Scientist: How does a nanobody grip a helical surface where greasy side chains sit among charged and polar ones? That is the problem on the enamine deaminase RidA.

Target: MTISRSNPEGLHATPGYHHVTVVPAGRTAYLAGQCPLDPSGDLVGAGDLVLQVDQVVANTLVTLRSVGAGPEHVVRTVIYVASADRSALVSAWQRLTASPLSAAFSTASTLVGVAQLGYPGQLVELDVTAVLPD

Starting nanobody: DVQLVESGGGLVQPGGSLRLSCAASESISKNDYLAWYRQGPGEQRELVAVILPDGEPYYADSVKGRFTISRDNAKNMVYLLMSNLRPEDTAVYYCNRNFGSPWGQGTQVTVSS

Backbone model:
């Protein structure tokens, strides 16, 4: 039961993600969008995208761990950044791929800028799907 | 509030080892995330290690296999054991709790080439 990740010929080179991720049948975990809130529910890093990414990384690691998964079991990410500035998107990607969650971003991934996220002051949110090991 | 005091930095040769310590002024809760960051000259702080409440550690690729984070809640201590050090590990190292404020002064690690 093996997750496969590939980049078909004829597609552009990527900065670390794979164009296609194929998963076998099995149990799938759909994580709620991970937000930069500490365990008390308070926003971390108001006005600071990089600190918010760090908190989202930690929260995602906790959530994956709770179902017995790790970054290597992630099969899909969607990265939301509340900014119209493409440089913020690049910063979020670079921070995520350099983080302890880095293995999660070799999978099929989408990076998008949005006008707003759900919590006041929230600059980043991470939507993760993982397959559970047996 | 919670103050964090880093220590154990110094000058080492490439391939050497150091053990960094971080003392917290308040009890470290079993629910706390504990982390080590580093910041090179003119760079942003890099998150290099995090240890989850259950004791499970995760590392940035740049240090995986060489650094070990650990926690001792009874002593309110966080540690970073650094081995096989490289010149690019030169930075001020900071510990952090729950990714919040305040930050300590950090401890300088210099790996001479």

Colleague: It has to cover the nonpolar patches without leaving polar groups stranded. At the start, binder Y33, L52 and Y58 lie over a patch formed by target A58, L61 and V62, while binder D54 and E56 pair with target R65. Numbering runs sequentially along each chain, without an antibody scheme. All structures and binding changes here are computed, and none is checked by measurement. Each trial is compared with the template, the best design so far.

Scientist: The first trial is Y59→D in the binder's CDR2. What happens?

Colleague: It is predicted to be harmless, with no gain either, so the template stays. The tyrosine only grazes target S99 and P100, and aspartate still grazes P100. Such a peripheral position seems able to accept a charge.

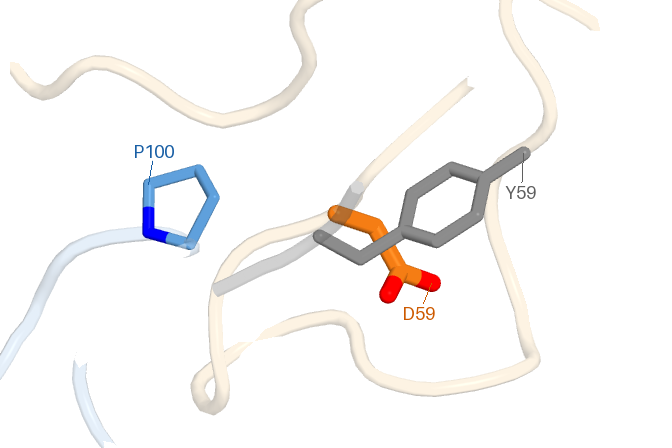
Y59→D near target P100, with the old side chain gray, the new one orange and target residues blue. These views use one predicted model apiece and draw its polar contacts as dashes; the description keeps to bonds found in a majority of the models.

Scientist: And next door, Y58→N?

Colleague: That is expected to hurt badly. The binder's tyrosine rests against target L61 and P71, and with asparagine the complex has no reliable predicted arrangement. A small polar amide is probably a poor cover for those nonpolar residues.

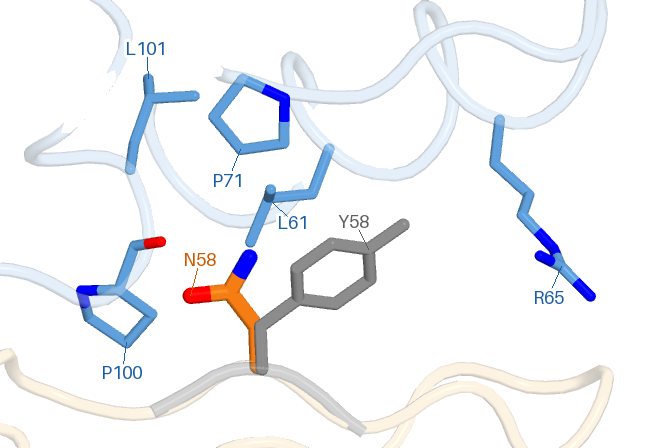
Y58→N, overlaid on the template's pose, with target L61, R65 and P71.

Scientist: What about N98→F in CDR3?

Colleague: It ranks far worse. The asparagine lightly brushes target D38, P39, V44 and Q55. The variant cannot be placed with confidence, so crowding by the large ring is only a guess.

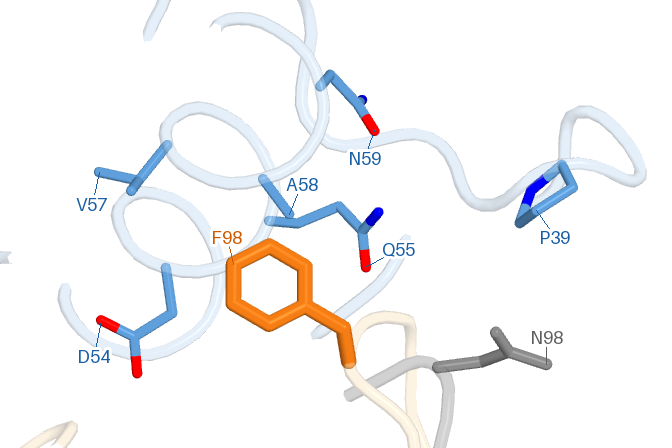
N98→F, overlaid on the template's pose, with target P39, D54, Q55 and A58.

Scientist: How does Y58→V fare?

Colleague: It underperforms severely in silico, again without a dependable binding mode. Valine is nonpolar, so greasiness alone is not enough here. It may be too short to span target L61 and P71 as tyrosine does.

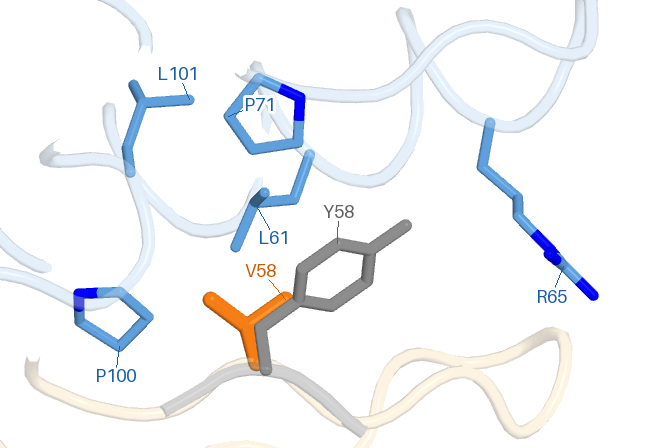
Y58→V, overlaid on the template's pose, with target L61, R65 and P71.

Scientist: Suppose we take L52→F in CDR2.

Colleague: The substitution is predicted to be very harmful. The binder's leucine nestles against target L61, V62 and R65, whereas the phenylalanine variant finds no convincing fit. I infer that this spot suits a branched aliphatic chain better than a broad, rigid ring.

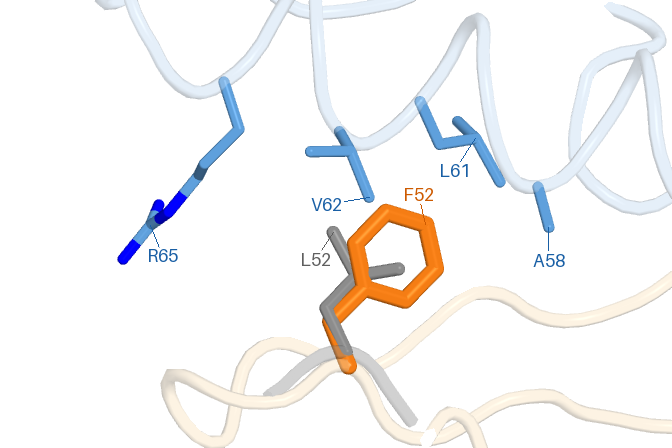
L52→F, overlaid on the template's pose, with target L61, V62 and R65.

Scientist: What does D54→N do in the binder?

Colleague: It ranks worse. The aspartate lies against target R65 and forms a salt bridge with it. Asparagine keeps roughly the shape but drops the charge, which may be why its placement becomes uncertain.

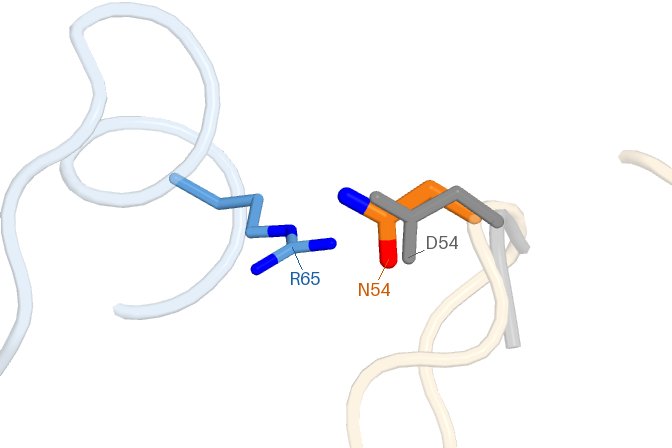
D54→N, overlaid on the template's pose, with target R65.

Scientist: And D54→T + Y58→F together?

Colleague: The pair is expected to hurt a great deal, and no trustworthy complex emerges. Threonine cannot make the salt bridge to target R65, and phenylalanine removes the hydroxyl from the ring lying on target L61 and P71. Either could matter, so this does not show that the hydroxyl is needed.

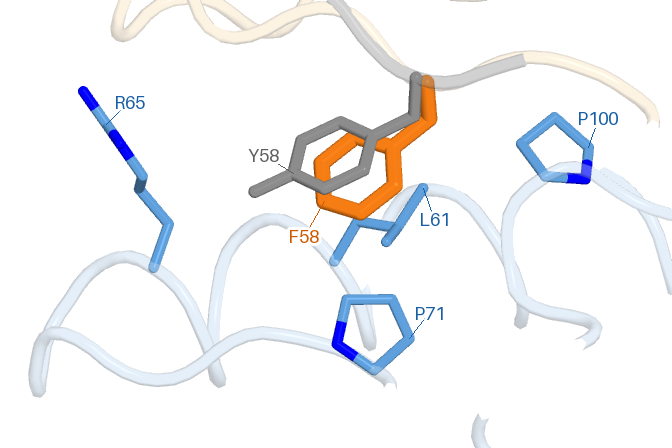
Y58→F, overlaid on the template's pose, with target L61, R65 and P71.

Scientist: What comes of Y33→I + Y59→L?

Colleague: This pair outperforms the template in silico, and both are carried forward. In CDR1, Y33 touches target P39, A58 and V62 and hydrogen-bonds to target N59. Isoleucine keeps only A58 and V62, while binder L59 just skims target P100. A compact nonpolar side chain may suit that patch well enough to offset the lost hydrogen bond, though this trial cannot divide the credit.

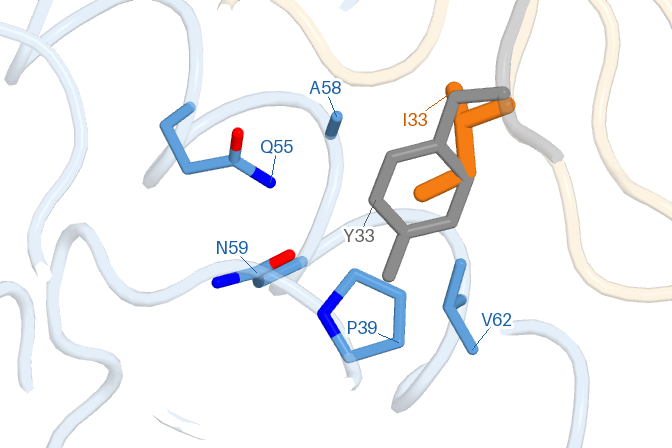
Y33→I with target P39, A58, N59 and V62.

Scientist: From there, I33→V + L52→N?

Colleague: That ranks much worse, with no credible docked structure. Valine shortens the side chain on target A58 and V62, and asparagine puts a polar group where leucine meets target L61, V62 and R65. Both plausibly weaken the nonpolar cover, but their effects cannot be separated.

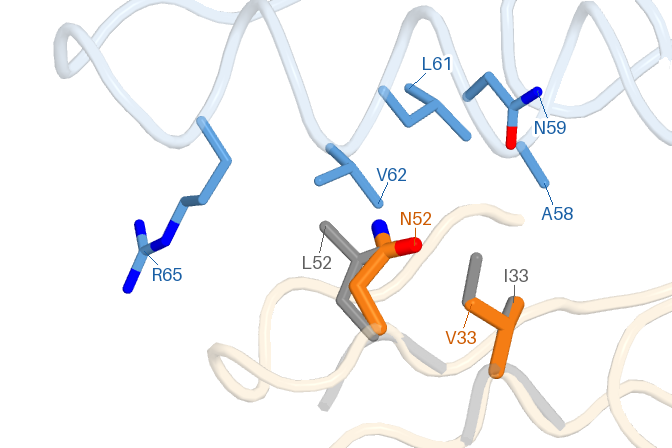
I33→V + L52→N, overlaid on the template's pose, with target A58, L61, V62 and R65.

Scientist: What about N98→V?

Colleague: On this template it is predicted to be strongly harmful. The asparagine has only glancing contact with target P39, V44 and Q55, yet the valine variant has no well-defined placement. Those faint contacts do not explain the loss.

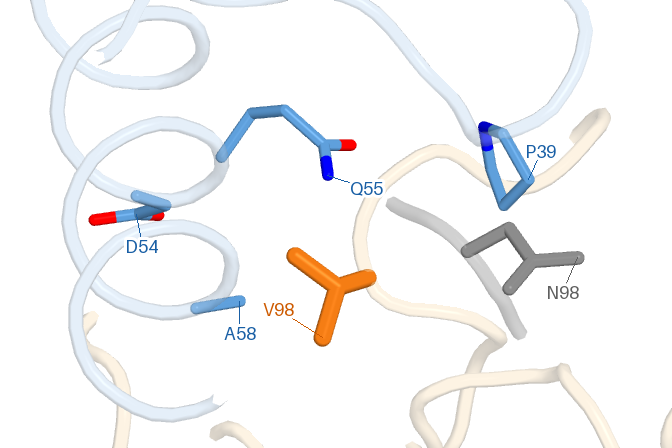
N98→V, overlaid on the template's pose, with target P39, D54, Q55 and A58.

Scientist: And its neighbour, F99→G?

Colleague: It is expected to help, and it joins the template. Phenylalanine presses on target D54, Q55 and A58, while glycine merely brushes target V44 and Q55. Less contact does not itself explain a gain. Perhaps the ring is awkward against that partly polar surface, or glycine lets CDR3 relax. Binder N98 now settles against target P39.

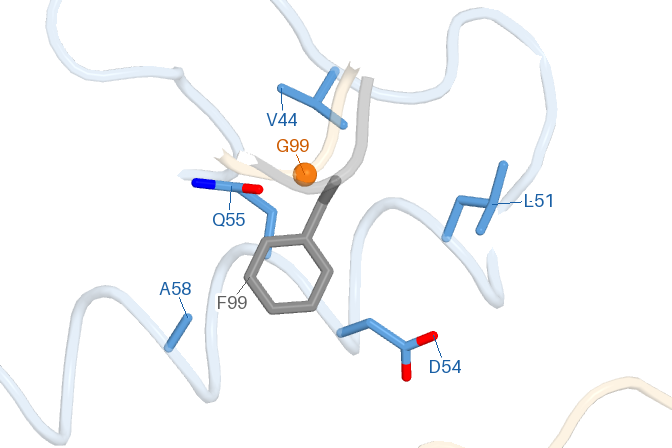
F99→G with target V44, D54, Q55 and A58.

Scientist: How does P53→M + N98→S do?

Colleague: It underperforms by a wide margin in silico. Methionine makes fuller contact with target V62 than proline does, but serine gives up target P39 and only grazes Q55. Binder Y37 also loses its hydrogen bond to target D54. Those losses could be responsible, as could removing a proline that stiffens CDR2.

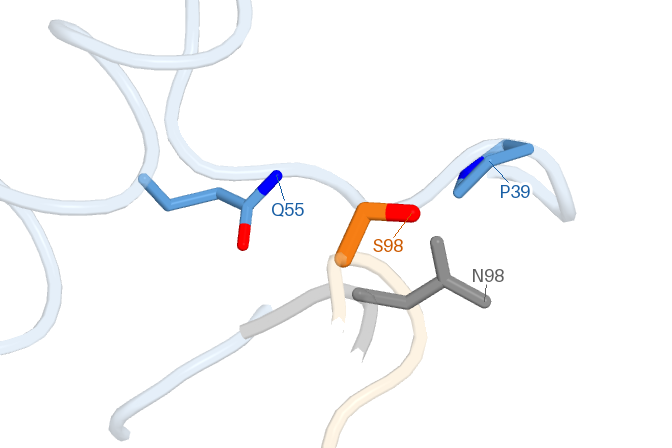
N98→S with target P39 and Q55.

Scientist: What does the binder's D54→N do on this template?

Colleague: Here it ranks far worse, and the pose is again uncertain. The aspartate's salt bridge to target R65 is unavailable to a neutral amide. Seeing a penalty in both backgrounds strengthens the inference that the charge matters.

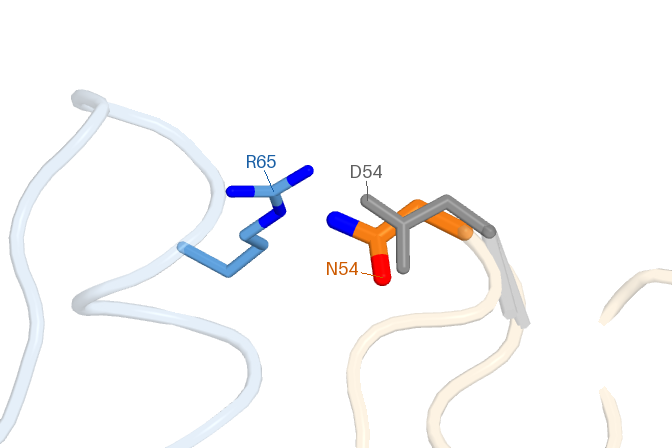
D54→N, overlaid on the template's pose, with target R65.

Scientist: And L52→F + L59→E?

Colleague: They are expected to hurt considerably, leaving no reliable model of the complex. Binder L52 sits against target L61, V62 and R65, whereas L59 hardly reaches target P100. I suspect the phenylalanine, since it ranks poorly alone and position 59 tolerates aspartate earlier, but glutamate is not tested separately.

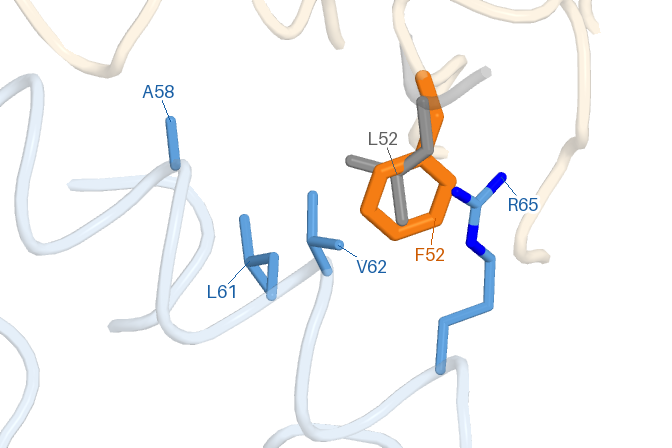
L52→F with target A58, L61, V62 and R65.

Scientist: What about N98→V on the current template?

Colleague: This time it is predicted to be helpful, and it is kept. Asparagine lies on target P39, but valine sits against target D54, Q55 and A58, the very residues binder F99 used to cover. Binder V50 gains contact with target L61, while binder Y37 loses both its packing and its hydrogen bond with target D54.

Scientist: Why would the same substitution reverse its effect?

Colleague: The only sequence difference from the earlier attempt is F99→G. Removing the ring probably frees room for valine, which can cover that stretch of helix with less bulk. The two positions need to be judged together.

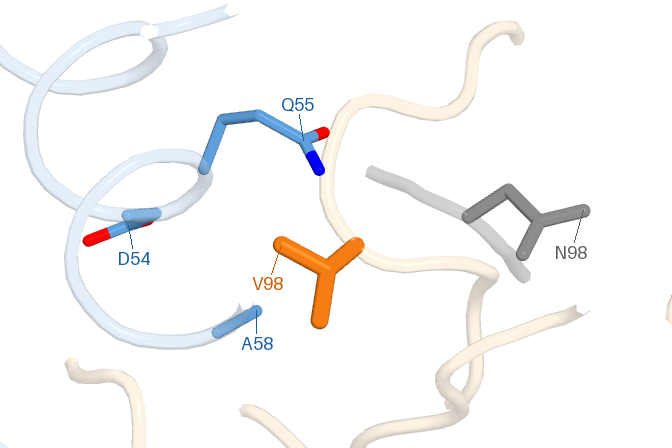
N98→V, with the old binder overlaid on the new pose, beside target D54, Q55 and A58.

Scientist: Does L59→I change anything?

Colleague: It ranks about the same, so leucine stays. Either side chain only skims target P100. Binder A60 gains contact with that proline, without an evident benefit.

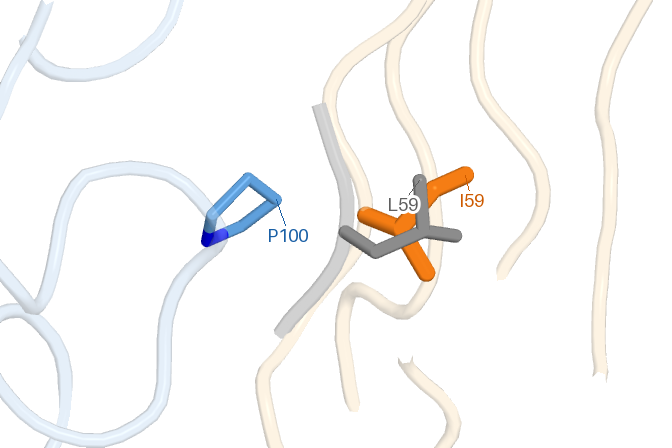
L59→I with target P100.

Scientist: And I33→Y, restoring the original residue?

Colleague: The reversal is predicted to be very harmful. Tyrosine touches target A58 and V62 as isoleucine does, but it does not recover the hydrogen bond to target N59, and binder V50 loses target L61. The larger ring may keep neighbouring residues from seating closely. This isolates position 33 and favors isoleucine, at least in this background.

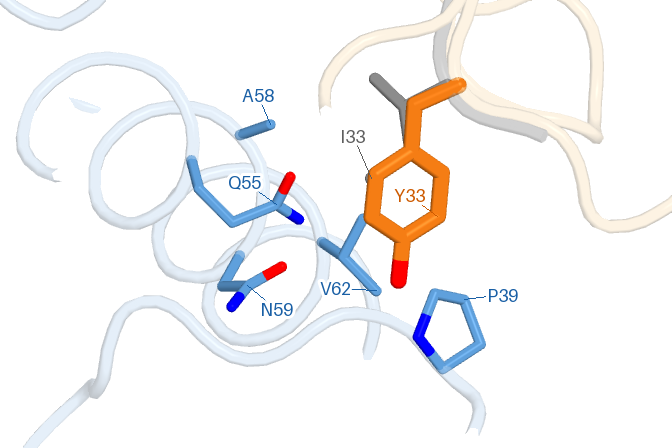
I33→Y with target P39, A58, N59 and V62.

Scientist: Which design comes out best overall?

Colleague: The one carrying Y33→I + Y59→L + N98→V + F99→G. It ranks far better than the start, and its interface is predicted with confidence.

Final nanobody: DVQLVESGGGLVQPGGSLRLSCAASESISKNDILAWYRQGPGEQRELVAVILPDGEPYLADSVKGRFTISRDNAKNMVYLLMSNLRPEDTAVYYCNRVGGSPWGQGTQVTVSS

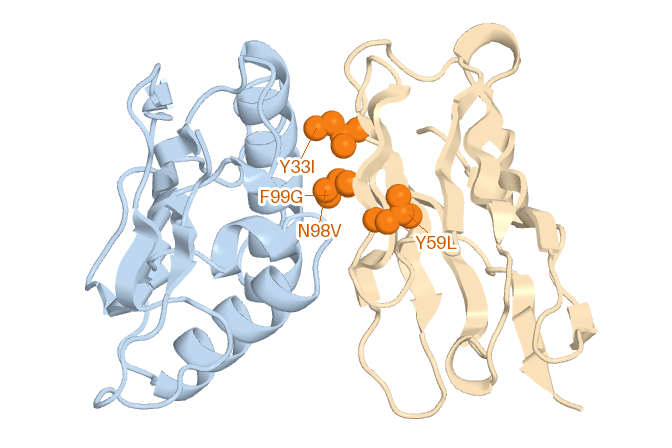
The whole final complex, with the target pale blue, the binder pale orange and side chains that differ from the start as orange spheres.

Scientist: So what does this target want from a binder?

Colleague: The predictions favor closely fitted nonpolar side chains along its helix: binder I33 on target A58 and V62, L52 on target L61, V62 and R65, and the ring of Y58 on target L61 and P71. They also favor negative charge at binder position 54, which joins E56 in pairing with target R65. In CDR3, they favor valine at 98 against target D54, Q55 and A58, provided glycine replaces the ring at 99.

Binder L47 on target D54 and P100, V50 on target L61, and the hydrogen bonds from R45 to target R95 and from D61 to target S102 complete the modelled interface, though no trial varies them. Binder position 59 appears tolerant. The predictions argue against tyrosine at 33, phenylalanine at 52, a neutral residue at 54, a small side chain at 58, and valine or phenylalanine at 98 while phenylalanine occupies 99.